User: The target is a tail assembly chaperone from Pseudomonas.

Target sequence: MAKVSNTHSKTPIGLPDGSVVPPGGTIDVPQWVDYSNRQNLAFYVETGVLVVEGGEPVELSKEELFAKMKALGIEAGKNSSLKSLRERLAEAEEKAKADIIAKLTEKGVDVGNDVTLEELEAELAKHP

Starting minibinder: SSKERAREAALSLAIYVGEFAEQLEKGKPAEVIARELARSVAKEQKGKEGLKKIFLDALREAAEEMRNKPDYRKARRILKKGKKKIEALQ

Folding the sequences together gives this model.
């Protein structure tokens, strides 16, 4: 279960289910896994407007893990454990980030250490 | 402290820019959003002319860069520039 805090002193932040994180307040958000990839909420977390505490990183279902691994071009056995799938996905995402960073570095582009894979892909597209 | 004030100002800027993108996604015209948020900036930052200018410049840039659809990559860039200006006010 995720606890979501709004760090701003005056402005409430609305969530997709209609709930509101009050200014300076914290609420429990059981459905955070469903929202965590929305760009507006990711922006608020990245900027520190929202702070997410409690629960472990979102646990993806087996189906979601297979889909993400397939998008990265990775084949996984049907009998693979959730733990094995999570570990392999994390390794693949780290490698994909490193590959894009290396390409951007060759082009003289400095991207820092705190960028997402999506941001790296977008930056690479700007430098054919 | 000055660090805390700068952090609070950066949070405010992130919210203005995020709200711009959210309202744009809901279909409101970019110029209307920018005008409405500029009024909020003028009210909320009364007496803080340096911050007011920084926030208004960021909203103008958001209206120019995100005229037709939200773009959070551009929002991050606008915020990064604004945070540097906020820190320089210290």
């Amino acid at each position: 279960m995720a606890k979501v805090s709004n760090t701003h002193s005056k402005t409430p932040i609305g969530l997709p289910d209609g709930s509101v994180v009050p200014p300076g307040g914290t609420i429990d958000v059981p459905q955070w896994v469903d929202y965590s990839n929305r760009q507006n909420l990711a922006f608020y977390v990245e900027t520190g407007v929202l702070v997410v505490e409690g629960g472990e990183p979102v646990e993806l279902s087996k189906e979601e893990l297979f889909a993400k691994m397939k998008a990265l071009g990775i084949e996984a056995g049907k009998n693979s454990s959730l733990k094995s799938l999570r570990e392999r996905l994390a390794e693949a995402e780290e490698k994909a980030k490193a590959d894009i960073i290396a390409k951007l570095t060759e082009k003289g582009v400095d991207v820092g250490n705190d960028v997402t894979l999506e941001e790296l892909e977008a930056e690479l597209a700007k430098h054919p | 402290s000055s660090k805390e004030r700068a952090r609070e100002a950066a949070l405010s800027l992130a919210i203005y820019v995020g709200e711009f993108a959210e309202q744009l996604e809901k279909g409101k015209p970019a110029e209307v959003i920018a005008r409405e948020l500029a009024r909020s900036v003028a009210k909320e930052q009364k007496g803080k002319e340096g911050l007011k200018k920084i926030f208004l410049d960021a909203l103008r840039e958001a209206a120019e860069e995100m005229r037709n659809k939200p773009d959070y990559r551009k929002a991050r860039r606008i915020l990064k520039k604004g945070k540097k200006k906020i820190e320089a006010l210290q």

Advisor: All structures and outcomes here are computed, with effects on binding inferred from models of the complex rather than measured.

User: What do E19D and E22R do to the starting binder?

Advisor: The variant ranks about the same, so the starting design stays. Both positions are on the binder's first helix. E19 only grazes the target's Y44, while D19 makes a backbone hydrogen bond with it. R22 still lies against the target's N40 but loses the hydrogen bond that E22 makes there. The gain and loss may cancel, or neither may matter much.

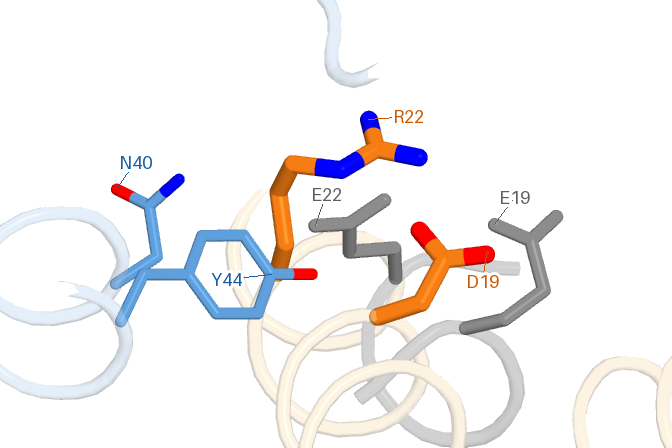
E22R and E19D beside the target's N40 and Y44, with old side chains in gray, new ones in orange and target residues in blue. In every panel, a dashed line is a polar contact in that particular model; only those that persist from model to model count as bonds in the text.

User: What about I15Y with Y72N?

Advisor: This is a far poorer predicted binder, and it is dropped. In the starting design, I15 nestles among the target's H8, T11 and V49, and Y72, on the fourth helix, covers Q39, N40 and F43. The variant has no reliable docking position. Tyrosine may be too bulky at 15, or asparagine too small at 72.

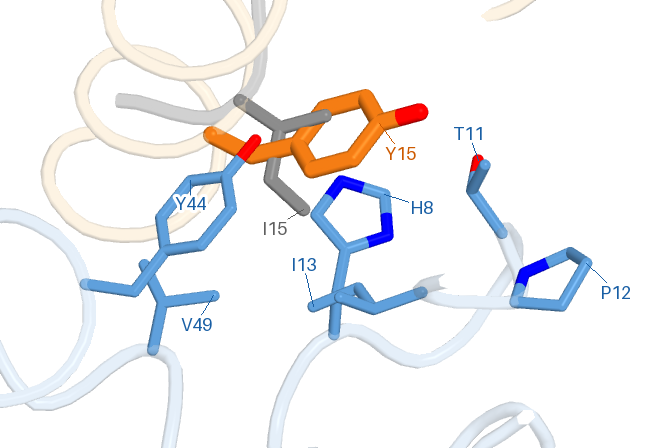
I15Y among the target's H8, T11, I13, Y44 and V49.

User: How do E8R, L11V and V17A fare?

Advisor: They rank far worse and are discarded. Originally, E8 hydrogen-bonds to the target's S9, L11 rests on T7 and V49, and V17 brushes F43. Reversing a charge while shortening two hydrophobic side chains could remove several supports at once, but the new complex is too uncertain to show which matters.

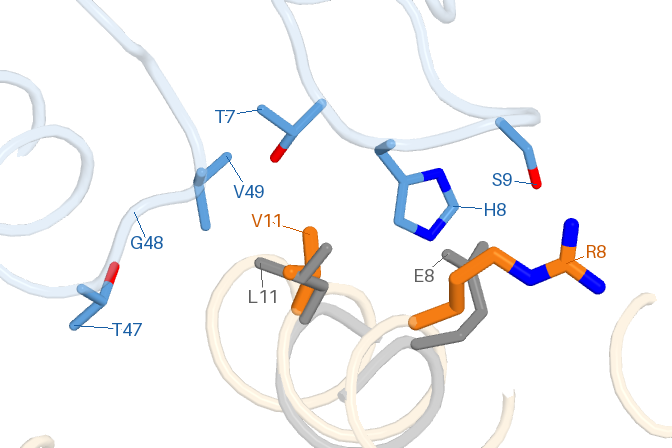
L11V and E8R near the target's T7, H8, S9 and V49.

User: And E8K, A75G and L79E?

Advisor: These are predicted to destabilize the complex severely, so the starting design stands. Besides E8's bond to S9, they alter A75, which sits on the target's F43, and L79, which lies across F43 and T47. No dependable binding mode emerges. Glycine tends to loosen helices and glutamate puts a charge on a largely hydrophobic patch, so both are plausible culprits.

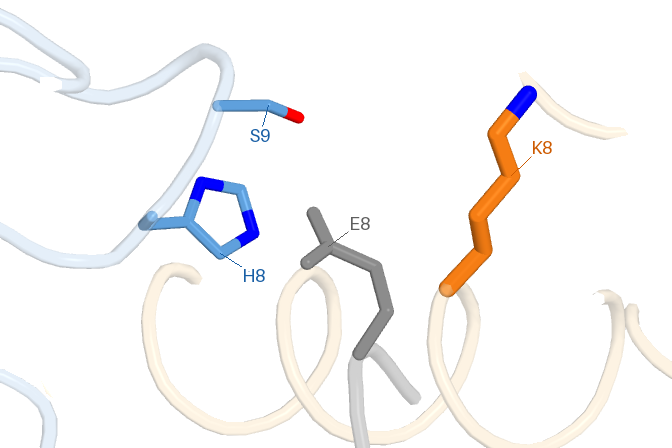
E8K by the target's H8 and S9, with the variant superimposed on the earlier design's pose.

User: What happens with E22Y and G50R?

Advisor: The pair ranks better and becomes the best design so far. Y22 gives up glutamate's hydrogen bond to the target's N40 but still leans on that residue, now with a broad ring. R50, on the third helix, makes no lasting contact with the target, though arginine favors a helix more than glycine does. Either mutation could account for the gain.

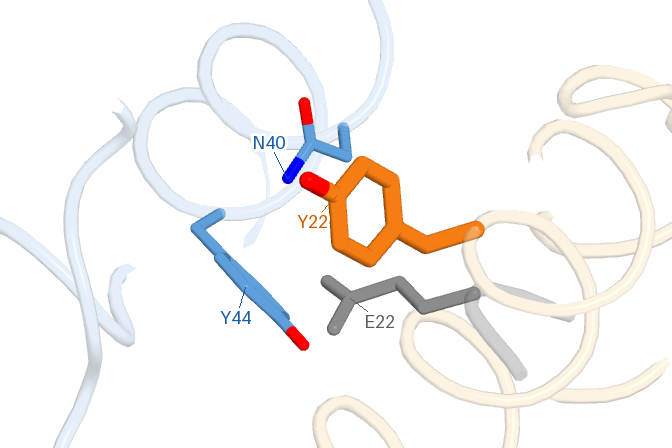
E22Y next to the target's N40 and Y44.

User: Building on that, what do L11G and R73N do?

Advisor: They make a poorer predicted binder and are not kept. L11 lies against the target's T7, H8 and V49, whereas G11 hardly reaches H8 and V49. Position 73 is off the interface either way. The binder's S12 gains a backbone hydrogen bond with H8 and L79 settles onto F43, but these apparently cannot make up for the missing leucine.

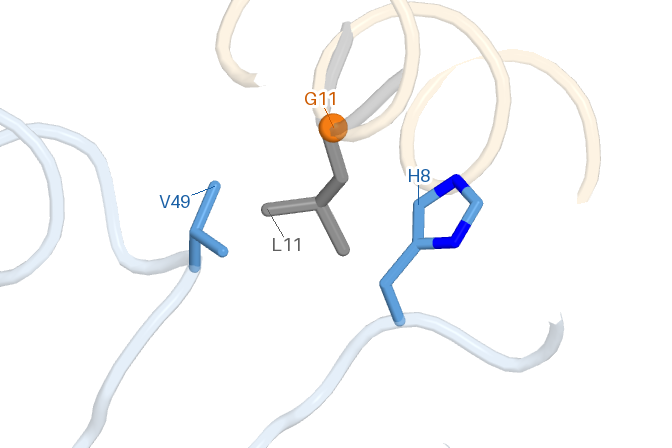
L11G near the target's H8 and V49, with the old binder superimposed on the new pose.

User: What about L11H, A14S and R76H?

Advisor: The variant ranks far worse and is set aside. H11 hydrogen-bonds to the target's T7 and touches G48 and V49, and the binder's E8 now rests on H8. S14 only skims T47 and its neighbors, where A14 sits firmly on T47. H76 stays on F43 but replaces the salt bridge to E46 with a hydrogen bond. Polar contacts seem a poor exchange here for hydrophobic packing and a charge pair.

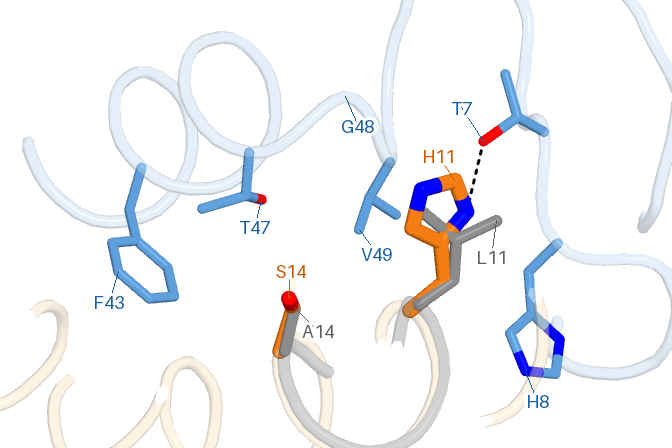
L11H and A14S with the target's T7, H8, F43, T47, G48 and V49.

User: How does S12A with G18R turn out?

Advisor: It is predicted to destabilize the complex greatly, and is dropped. A12 still touches the target's H8 but has no hydroxyl to bond with it. G18 lies just within reach of F43 and Y44, while R18 presses against both and N40. Despite the added contact, a long, charged side chain may crowd a spot where the helix needs to come close.

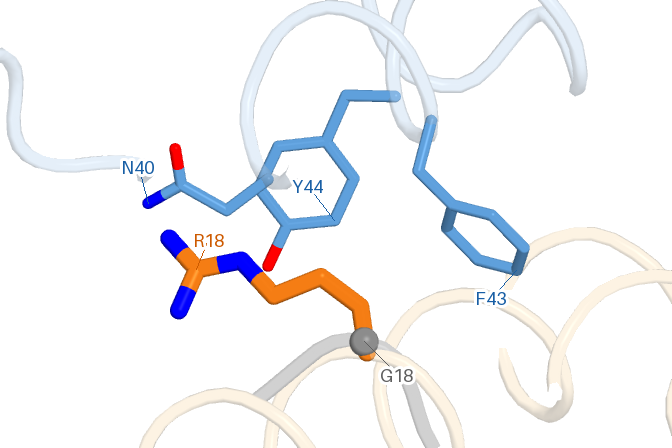
G18R against the target's N40, F43 and Y44.

User: And Y22F with A75N?

Advisor: That ranks worse, so neither is carried forward. F22 lies on the target's N40 as Y22 does, and N75 lies on F43 as A75 does, so the contacts leave the drop unexplained. A larger, polar asparagine may suit the F43 ring less well, or the tyrosine hydroxyl may be missed.

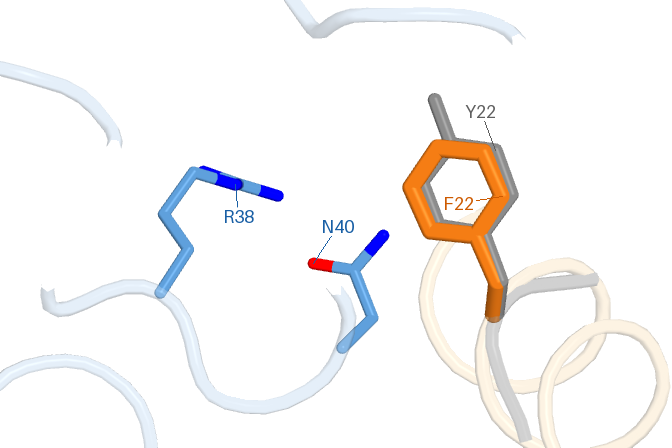
Y22F near the target's R38 and N40, with the old binder superimposed on the new pose.

User: What do L79V and K83R change?

Advisor: They give a better predicted binder, now the best design so far. In the preceding best design, L79 rests on the target's T47, while V79 rests on F43. K83 has no consistent partner, but R83 lies along T47 and hydrogen-bonds to its backbone. The two may work together, with valine covering the ring and arginine's long side chain taking over T47.

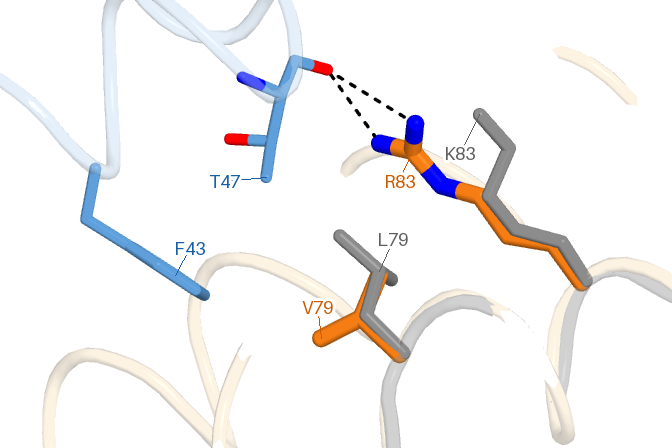
L79V and K83R at the target's F43 and T47, with the old binder superimposed on the new pose.

User: From there, what about I15V and E19V?

Advisor: The result ranks worse and is not adopted. V15 meets the same target residues as I15, namely H8, T11 and V49, and V19 grazes Y44 just as E19 does. The contacts reveal no clear cause. Valine may fill the space at 15 less completely, and it favors helices less than either residue it replaces.

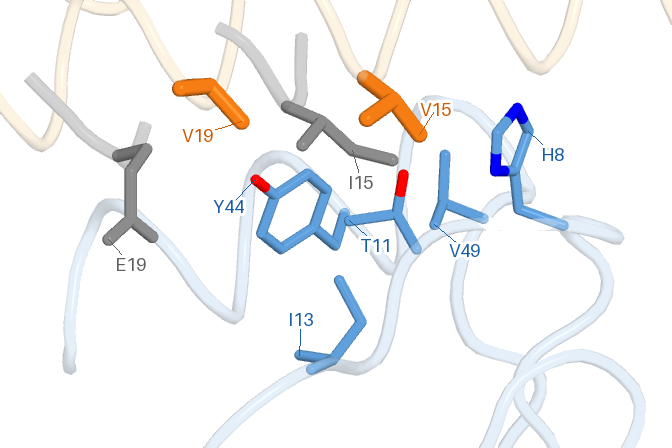
I15V and E19V with the target's H8, T11, I13, Y44 and V49.

User: How do A14W, K26S and R73Y fare?

Advisor: This is a much poorer predicted binder, with no trustworthy placement on the target, and it is discarded. K26 and R73 have no regular target partners, but A14 sits directly against T47. The likeliest explanation is that tryptophan cannot fit where a methyl group does, though this trial does not isolate it.

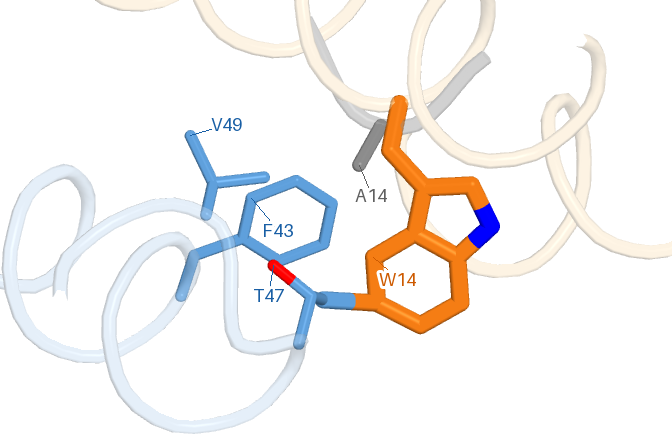
A14W near the target's F43, T47 and V49.

User: What about D71Y and Y72R?

Advisor: They rank far worse and are left behind. Position 71, in a loop, stays clear of the target. Y72 spreads over the target's Q39, N40 and F43, whereas R72 makes only glancing contact with Q39, A42 and F43. The binder's R76 also slips off F43, although I15 gains contact with I13. Together with the Y72N variant, this suggests that the aromatic ring anchors the fourth helix.

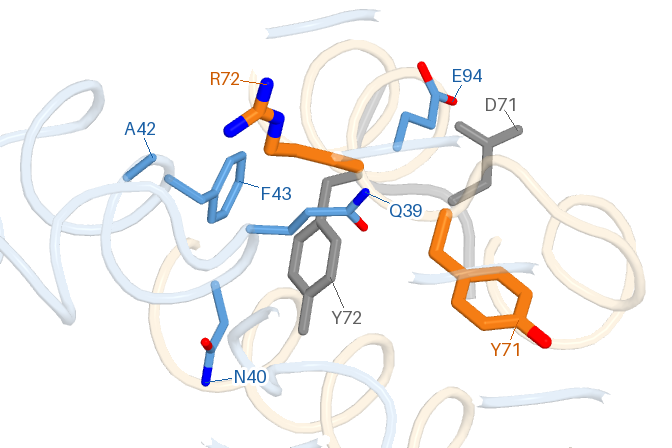
Y72R and D71Y, with target residues including Q39, N40, A42 and F43.

User: And E25Y with K26L?

Advisor: The pair is predicted to destabilize the complex and is not kept. Neither original residue engages the target. Y25 just brushes the target's V115, L26 finds no partner, and the binder's R83 no longer lies along T47. These hydrophobic side chains seem to gain little surface to bury, though the link to R83 is unclear.

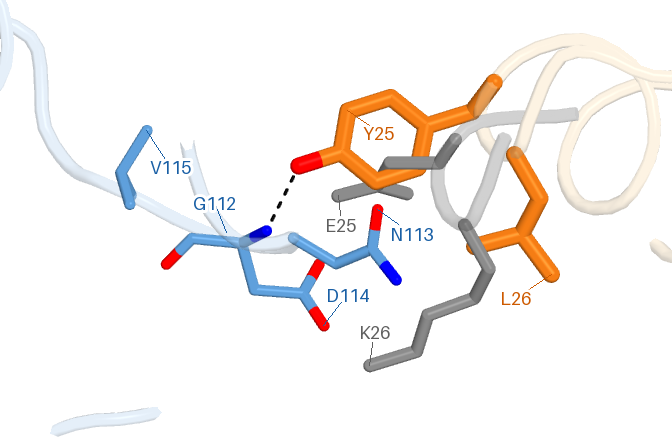
E25Y and K26L near the target's G112, N113, D114 and V115.

User: What happens with G18K, E25Q and R73G?

Advisor: The variant ranks far worse, leaving the best design so far unchanged. Like arginine, K18 pushes against the target's N40, F43 and Y44, which glycine at most grazes. The binder's I15 picks up Y44, but R83 loses its packing against T47. Positions 25 and 73 remain off the interface. Crowding at 18 again seems likely, though G73 could also weaken its helix.

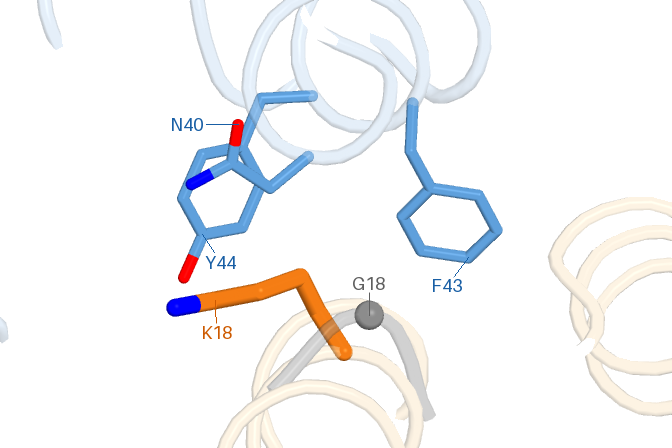
G18K against the target's N40, F43 and Y44.

User: What about E8L, L24R and K46R?

Advisor: Together they are predicted to stabilize the complex, and this becomes the best design so far. E8 touches the target's H8 and hydrogen-bonds to S9. L8 loses that bond but lies against both H8 and K10, and the binder's I15 also reaches I13. R24 and R46 stay away from the target. Hydrophobic packing on this target loop may be worth more than the hydrogen bond, but the arginines could contribute indirectly.

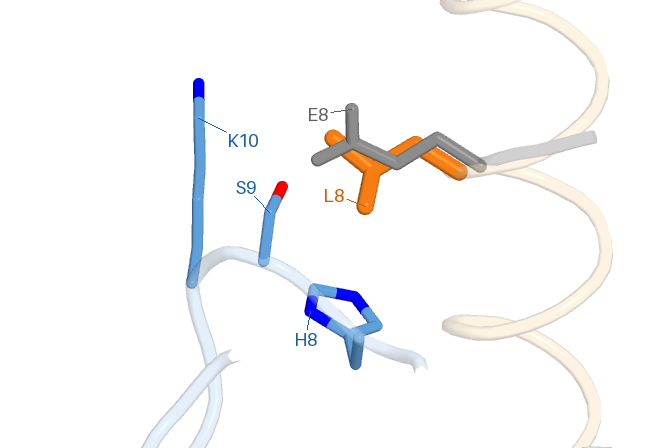
E8L beside the target's H8, S9 and K10.

User: And A6I with F55H?

Advisor: This ranks better, and both mutations are kept. Neither position 6 on the first helix nor position 55 on the third holds a contact with the target, before or after. The contacts do not explain the gain, which might come from how the binder's own helices pack.

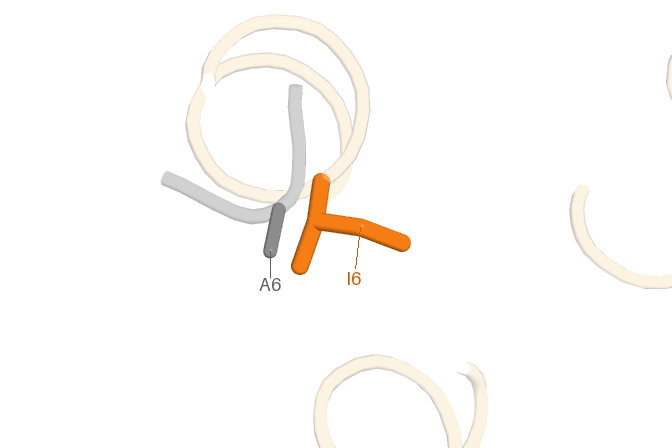
A6I, with the old binder superimposed on the new pose and no target residue near enough to be drawn.

User: Which design is best overall?

Advisor: The one just described, which is a far better predicted binder than the start and has a confidently modelled interface. It carries A6I, E8L, E22Y, L24R, K46R, G50R, F55H, L79V and K83R.

Final sequence: SSKERIRLAALSLAIYVGEFAYQREKGKPAEVIARELARSVAKEQRGKERLKKIHLDALREAAEEMRNKPDYRKARRIVKKGRKKIEALQ

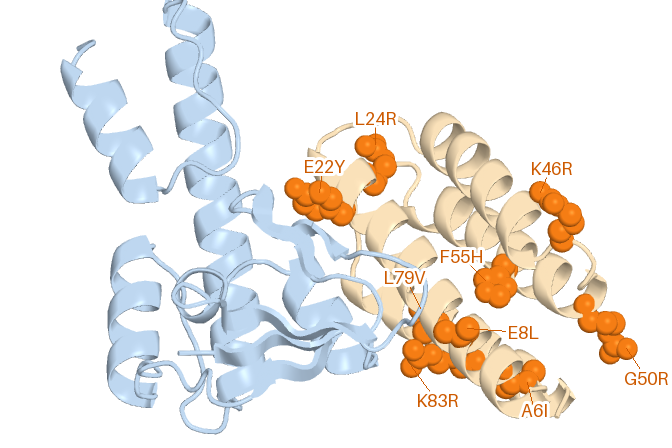
The whole final complex, with the target in pale blue, the binder in pale orange and side chains that differ from the start as orange spheres.

User: What does this target want from a binder?

Advisor: The predictions favor two helices with close-fitting, largely hydrophobic faces, though every trial combines mutations, so preferences at single positions are inferences.

On the binder's first helix, they favor aliphatic side chains: L8 on the target's H8 and K10, L11 on T7, H8 and V49, and I15 on H8, T11, I13 and V49. R7 and S12 add hydrogen bonds to the T7 backbone and H8. Small residues suit 14, against T47, and 18, near F43 and Y44, while tyrosine at 22 covers N40.

On the fourth helix, they favor surrounding the target's F43 with aromatic Y72, small A75, hydrophobic V79 and R76, which also forms a salt bridge with E46. R83 adds packing and a backbone hydrogen bond at T47.

The predictions disfavor bulk at 14 or 18, shrinking L11 or I15, losing the ring at 72 or the salt bridge at 76, and placing polar side chains at 11, 14, 75 or 79.